The binder covered a mostly helical surface on a HEPN domain-containing protein from Halobacteria, where two helices and an adjoining loop presented hydrophobic patches among charged side chains. The binder itself was a helical miniprotein of 83 residues. All structures and binding outcomes described here were computed, and none was measured.

Target sequence: MTSQDLEEALTDAEDAFQRRPEHPEVGLEHVADAAVLQLRKACRLLDAAGFLFDRNGHITVIIEASFVAIERSIQFYVEEKGYDVPGQSHTEVYGLGVRAGLFSRDVADRLRELWRENRSESYYRTGIAGEYRARTTYELATKLHAEVVELTRTRDCLC

Starting binder: DSARIDALLAEYKATVQDYAYVADDLIKSSENADAKRKKLKELAKEAKKLYKEILNAGKLSFRQKVKLDMIARLFRHWAKKVQ

The predicted pose of the binder on its target:
């Protein structure tokens, strides 16, 4: 039997996901285009992750936010090109990036492998991510975001 | 002073965003082209000034350096398109 506190917290979270958002995230609340919304979410993730470097010690959060920002940047690009992104797998978006012409198969495979290596270390090993991994993953995410912005001629600046 | 550098980065970003808007508008329409080109020259001058001010303001944190590099990349991208 789980505690009543945990069950109540779970119910509250479930209810929140069923409701229309109250006080939605600043910068996202007026974005009507679903693809543009993904780009804005990537931007906000990178902005937040950037500030975490100033706090030291949030290496894992920076890396996870960077991978999510990569996925959302790719999702924006492929949706702008008319592809539907299924909501099933974190890794399907990389293949769609190839089909949409964002990057080569080699780049997509290497991005997918980095994602898989991070997941493997998180679940099956006692490895601790270092600052260099966070820096390089973050830089990768920002450069991919910038490339997507340039290729789609979006006038939004990098975050 | 990290706060001052962040303020300069915000000014740099805003200037480059304005540059991008005017540049894109010039590419899409020749209406008022002379005024648009004049505005682009003014914005480019300001962008170059802000870049130098940021480099001279002190040591940039990793986050600040990445942000500077990405804004500069956006500026170069649009400047190339209107050349």
């Amino acid at each position: 039997m789980t505690s009543q506190d945990l069950e109540e917290a779970l119910t509250d979270a479930e209810d929140a996901f069923q409701r229309r958002p109250e006080h939605p995230e600043v910068g996202l609340e007026h974005v009507a285009d679903a693809a543009v919304l993904q780009l804005r979410k990537a931007c906000r993730l990178l902005d937040a992750a950037g500030f975490l470097f100033d706090r030291n010690g949030h290496i894992t959060v920076i890396i996870e936010a960077s991978f999510v920002a990569i996925e959302r940047s790719i999702q924006f690009y492929v949706e702008e090109k008319g592809y539907d992104v299924p909501g099933q797998s974190h890794t399907e978006v990389y293949g769609l990036g190839v089909r949409a012409g964002l990057f080569s198969r080699d780049v997509a495979d290497r991005l997918r492998e980095l994602w898989r290596e991070n997941r493997s270390e998180s679940y099956y090993r006692t490895g601790i991510a270092g600052e260099y991994r966070a820096r390089t993953t973050y830089e990768l995410a920002t450069k991919l975001h910038a490339e997507v912005v340039e290729l789609t001629r979006t006038r939004d600046c990098l975050c | 002073d990290s706060a001052r550098i962040d303020a300069l980065l915000a000014e740099y970003k805003a200037t480059v965003q304005d540059y991008a808007y005017v540049a894109d508008d010039l590419i899409k329409s020749s209406e008022n082209a002379d005024a648009k080109r004049k505005k682009l020259k003014e914005l480019a001058k300001e962008a170059k000034k802000l870049y130098k001010e940021i480099l001279n303001a002190g040591k940039l944190s990793f986050r600040q350096k990445v942000k500077l590099d990405m804004i500069a990349r956006l500026f170069r991208h649009w400047a190339k398109k209107v050349q």

## Design 1: K81E

Lys81, on the binder's third helix, sat close to the like charge of target Arg153. With K81E, computed binding went up, and this design became the current lead. Glu81 formed a salt bridge with Arg153, probably turning repulsion into attraction, and binder Trp78 also settled against that arginine.

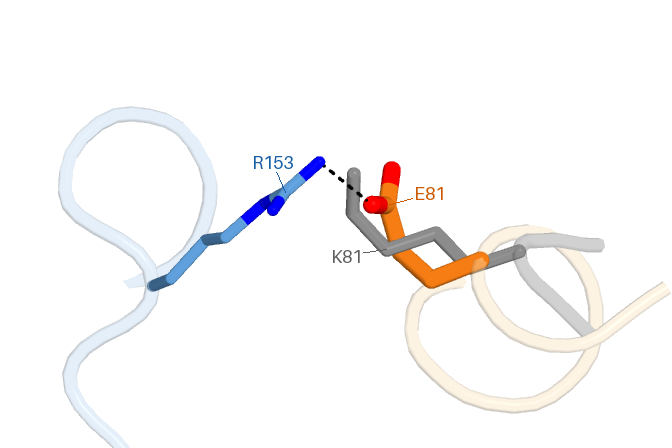
K81E beside target Arg153, with the old side chain in gray, the new one in orange and the target in blue. Here and below, any dashes link polar atoms that lie close in one sampled model; only those that persist from model to model count as bonds in the text.

## Design 2: K13D, F62L and E81F

Binder Lys13 touched target Leu158, Phe62 lay against target Phe53, Arg135, Tyr138 and Glu139, and Glu81 paired with target Arg153. Replacing all three put the design far behind in the prediction. No reliable pose emerged, so contacts could not explain the loss or single out a substitution.

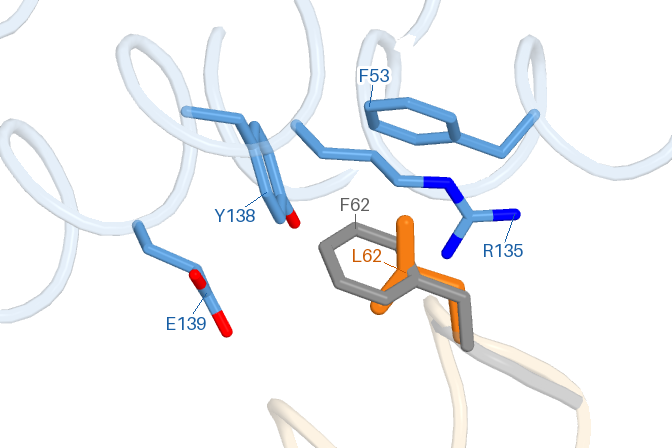
F62L laid onto the earlier pose, with target Phe53, Arg135, Tyr138 and Glu139.

## Design 3: H77G

H77G removed a third-helix side chain that rested on target Glu150. The calculation disfavored it. Gly77 made no lasting contact with the target, and glycine's flexibility may also have loosened the helix.

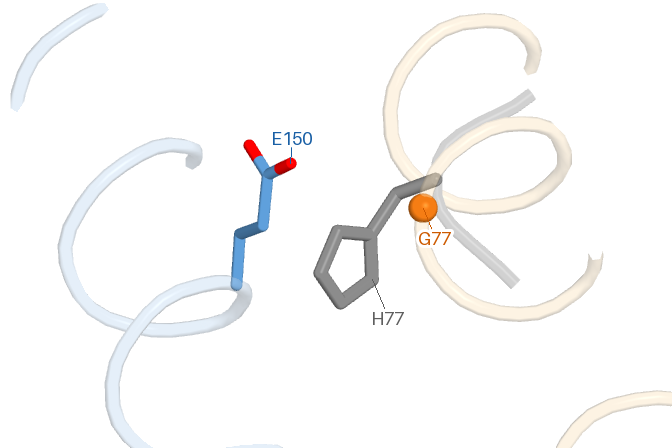
H77G near target Glu150.

## Design 4: Y21D, V66H and H77G

On the binder's first helix, Tyr21 touched target Arg155 and hydrogen-bonded to Asp156. On the third, Val66 met target Tyr138 and Thr142, and His77 still met Glu150. Together the substitutions improved the modelled interface, and all three entered the current lead.

Asp21 formed a salt bridge with Arg155, while His66 kept Thr142 and reached target Cys43 and Leu46. Since H77G alone had been disfavored, one or both of its companions probably supplied the gain.

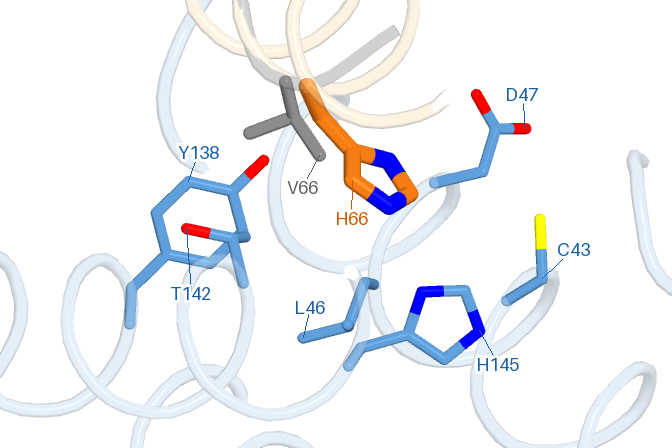
V66H, with the old binder laid onto the new pose, among target Cys43, Leu46, Tyr138 and Thr142.

## Design 5: W78F

Binder Trp78 leaned on target Arg153 and hydrogen-bonded to its backbone. The W78F design was expected to be a weaker binder. Phenylalanine preserved the packing but lacked the indole NH, so the missing hydrogen bond was the likely cost.

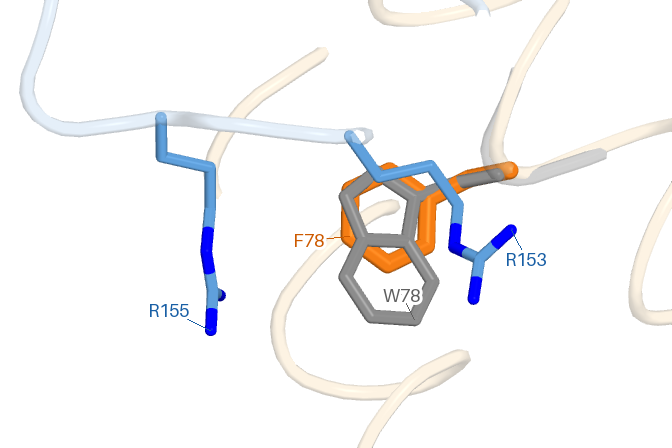
W78F beside target Arg153 and Arg155.

## Design 6: F62R, M70L and E81Q

Binder Phe62 now nestled among target Gly50, Phe53, Asp54, Arg135 and Tyr138. Met70 touched target Cys43, His145 and Leu158, and Glu81 paired with target Arg153. Computed binding went down when all three were replaced.

Arg62 brought positive charge near Arg135, Leu70 traded Cys43 for target Ala146 and Val149, and Gln81 gave up the salt bridge. Any of these could have contributed.

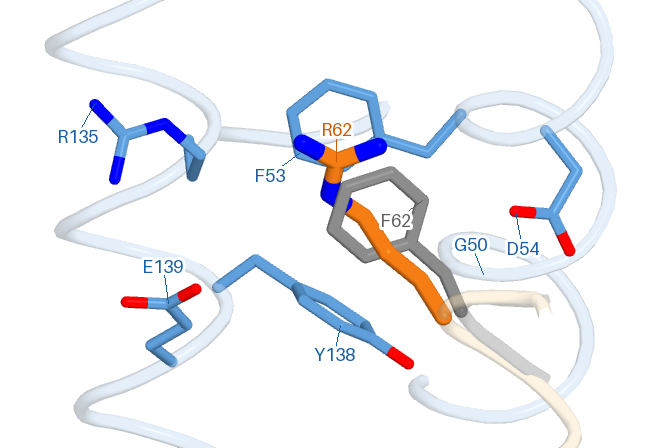
F62R among target Phe53, Asp54, Arg135 and Tyr138.

## Design 7: R63H

Binder Arg63 lay across target Gly50 and Phe51 and formed a salt bridge with target Asp47. With histidine there, the modelled interface deteriorated. His63 kept the packing and added a hydrogen bond to target Asp54, which apparently did not make up for the lost charge pair.

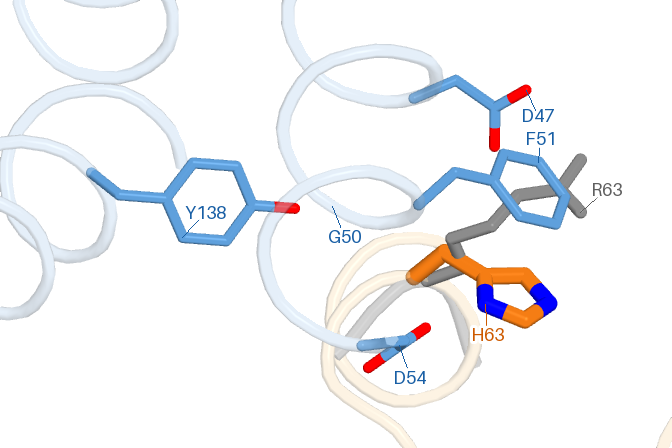
R63H with target Asp47, Gly50, Phe51 and Asp54.

## Design 8: M70E

M70E put an acid where the binder's methionine met target Cys43, His145 and Leu158. It came out behind in the prediction. Glu70 hydrogen-bonded to target His145 and the backbone of Cys159 but lost Cys43. Stripping water from a carboxylate in this largely nonpolar spot probably cost more than those bonds returned.

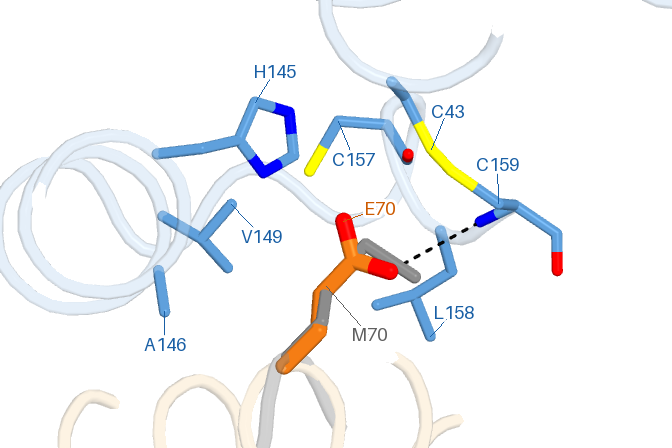
M70E among target Cys43, His145, Val149, Leu158 and Cys159.

## Design 9: G77E

Binder Gly77 only grazed target Glu150 and Arg153. G77E was strongly disfavored by the calculation. Glu77 paired with Arg153 but also approached the negative Glu150. The binder shifted, and its Asp21 and Asp24 lost their salt bridges to target Arg155, suggesting that one new pairing had disrupted a wider network.

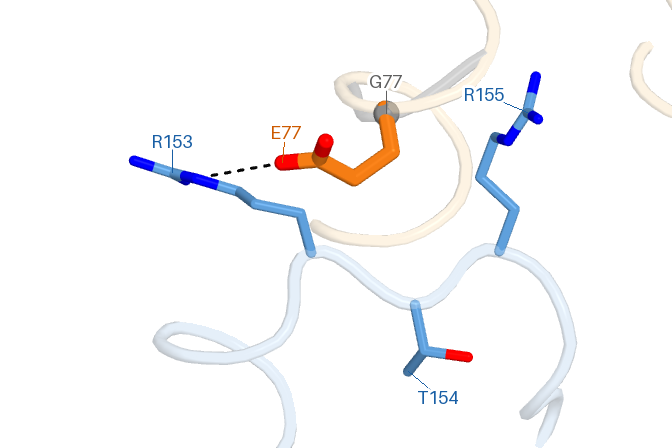
G77E, with the old binder laid onto the new pose, beside target Arg153, Thr154 and Arg155.

## Design 10: R63Y

R63Y placed an aromatic ring where the binder's arginine engaged target Asp47, Gly50 and Phe51. Computed binding fell. Tyr63 touched Asp47 and Phe51 but could not form the salt bridge, again pointing to the value of the positive charge.

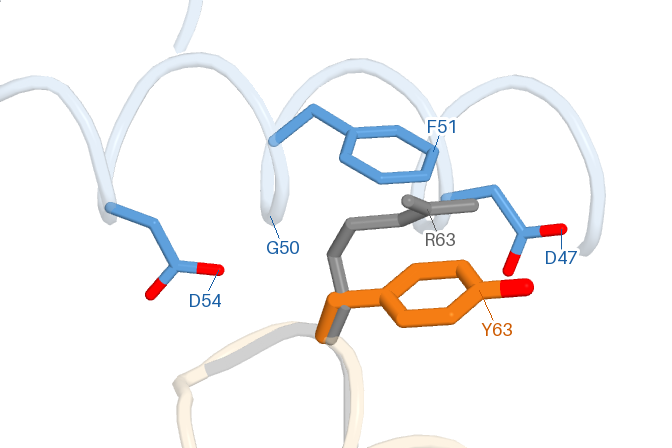
R63Y with target Asp47, Gly50, Phe51 and Asp54.

## Design 11: R73Y

Binder Arg73 rested on target Ala146 and formed salt bridges with Glu147 and Glu150. The tyrosine variant trailed the current lead in the prediction. Tyr73 touched all three residues without pairing with either acid, so covering this patch seemed insufficient without complementing its charge.

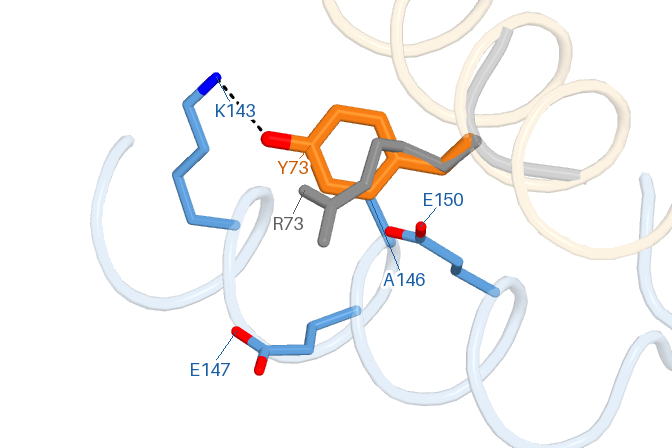
R73Y facing target Lys143, Ala146, Glu147 and Glu150.

## Design 12: A20W

The small Ala20, on the binder's first helix, sat against target Arg155. With A20W the modelled interface deteriorated sharply. Trp20 reached both Arg153 and Arg155 of the target, but the pose moved and binder Asp24 lost its salt bridge to Arg155. The ring was probably too bulky for the existing fit.

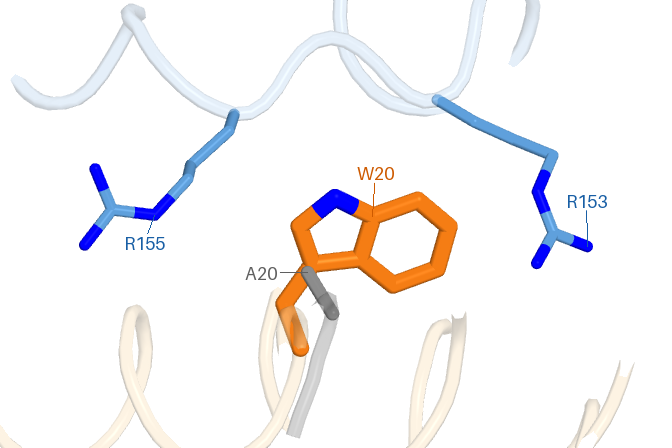
A20W beside target Arg153 and Arg155.

## Design 13: E53Q, H66V and L74H

Glu53, on the binder's second helix, had no consistent target contact. His66 touched target Cys43, Leu46 and Thr142, and Leu74 sat among target Val149, Arg153, Arg155 and Leu158. The combined design was expected to be a much weaker binder.

Gln53 remained uninvolved, Val66 exchanged Cys43 and Leu46 for target Tyr138, and His74 retained only Leu158. The two interface substitutions were the likelier causes, though their effects could not be separated.

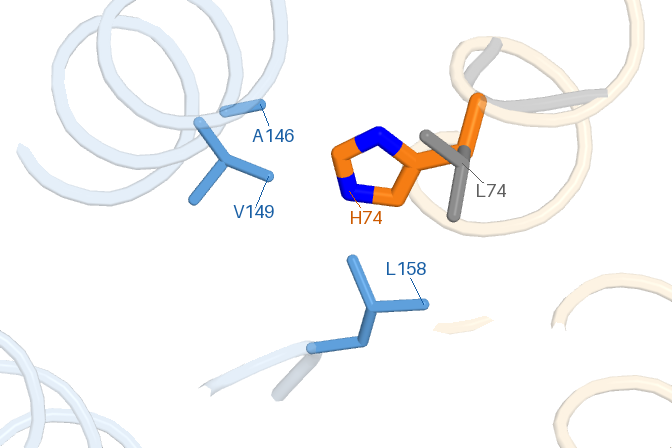
L74H, with the old binder laid onto the new pose, near target Ala146, Val149 and Leu158.

## Design 14: Q17K, D21Y and H66I

Binder Gln17 touched target Leu158, Asp21 paired with target Arg155, and His66 spanned target Cys43, Leu46 and Thr142. Computed binding dropped steeply with these substitutions.

Lys17 merely brushed the target loop, Tyr21 met Arg155 without a salt bridge, and Ile66 lay against target Tyr138, Glu139 and Thr142. This undid both proposed gains of design 4, consistent with their importance but isolating neither.

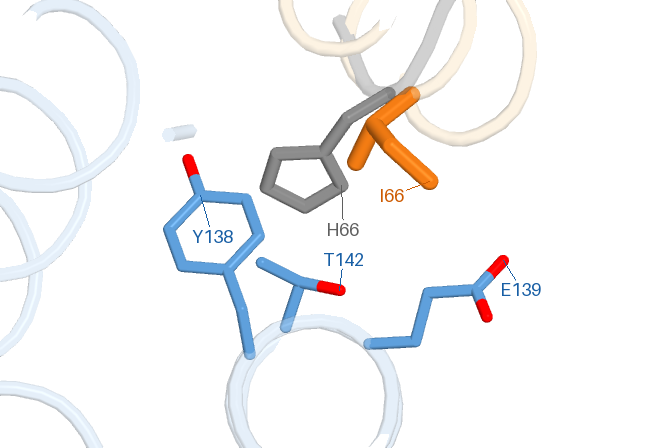
H66I, with the old binder laid onto the new pose, against target Tyr138, Glu139 and Thr142.

## Design 15: R63V

R63V shortened the binder side chain that stretched over target Gly50 and Phe51 to Asp47. The calculation disfavored the change. Val63 kept the packing and the backbone hydrogen bond to target Asp54, leaving the lost Asp47 salt bridge as the simplest explanation.

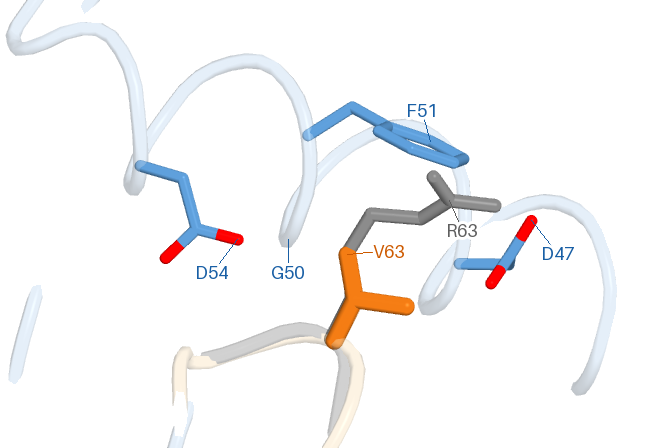
R63V with target Asp47, Gly50, Phe51 and Asp54.

## Design 16: R63D

R63D reversed the binder charge that paired with target Asp47. This design came out far behind in the prediction. Asp63 set one acid near another and lost the contacts with target Gly50, Phe51 and Asp54, plausibly explaining why it fared worse than histidine, tyrosine or valine.

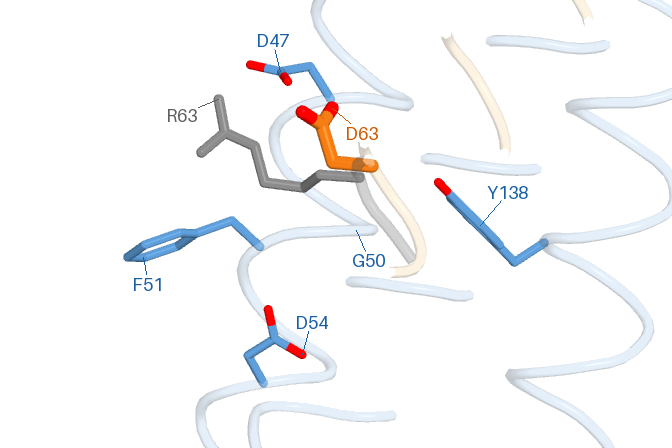
R63D with target Asp47, Gly50, Phe51, Asp54 and Tyr138.

## Design 17: D69L

Asp69, on the binder's third helix, made only glancing contact with target Thr142 and Ala146. D69L was favored by the calculation and joined the current lead. Leu69 fitted against target Lys143 and Ala146, probably adding nonpolar contact where the acid had offered little. Leucine's greater preference for helices may have helped too.

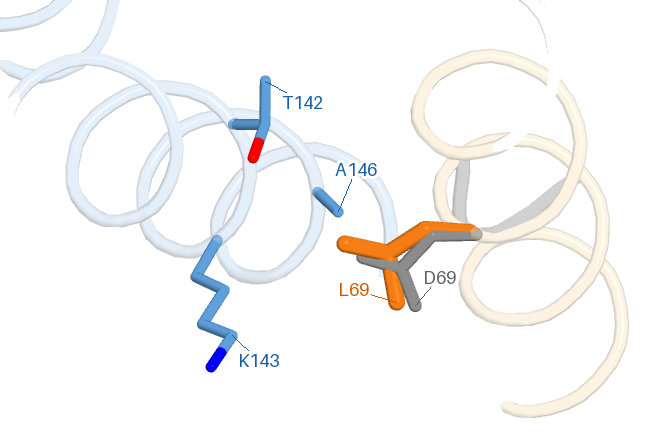
D69L beside target Thr142, Lys143 and Ala146.

## What the predictions favored

Design 17 was the best overall, carrying Y21D, V66H, D69L, H77G and K81E. Its interface was modelled with confidence, and it was expected to be a much stronger binder than the starting design.

Final binder: DSARIDALLAEYKATVQDYADVADDLIKSSENADAKRKKLKELAKEAKKLYKEILNAGKLSFRQKHKLLMIARLFRGWAKEVQ

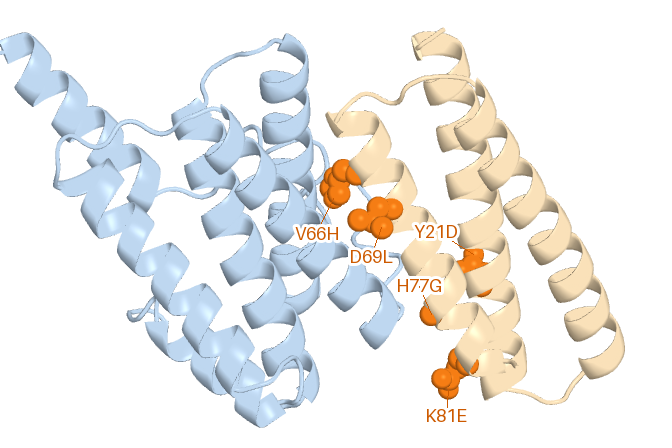
The final complex, with the target in pale blue, the binder in pale orange and side chains that differ from the start as orange spheres.

The binder's third helix carried most of the modelled interface. The predictions favored designs with an aromatic Phe62, nonpolar Leu69, Met70 and Leu74, and a His66 that reached target Cys43 and Leu46, although positions 62, 66 and 74 were changed only in combinations. At position 78, they preferred tryptophan, which could both pack and donate a hydrogen bond.

Around that core, the calculation favored complementary charges. Binder Arg63 faced target Asp47, and binder Arg73 faced target Glu147 and Glu150, with binder Arg76 and Lys80 also pairing with Glu150. The target's basic loop was met by acids, Asp21 and Asp24 for its Arg155 and Glu81 for its Arg153.

The predictions argued against removing either arginine at binder positions 63 and 73, placing an acid at 63, 70 or 77, and crowding position 20 with a large ring. Gly77 was carried along in a favored combination, with no evidence that it helped on its own.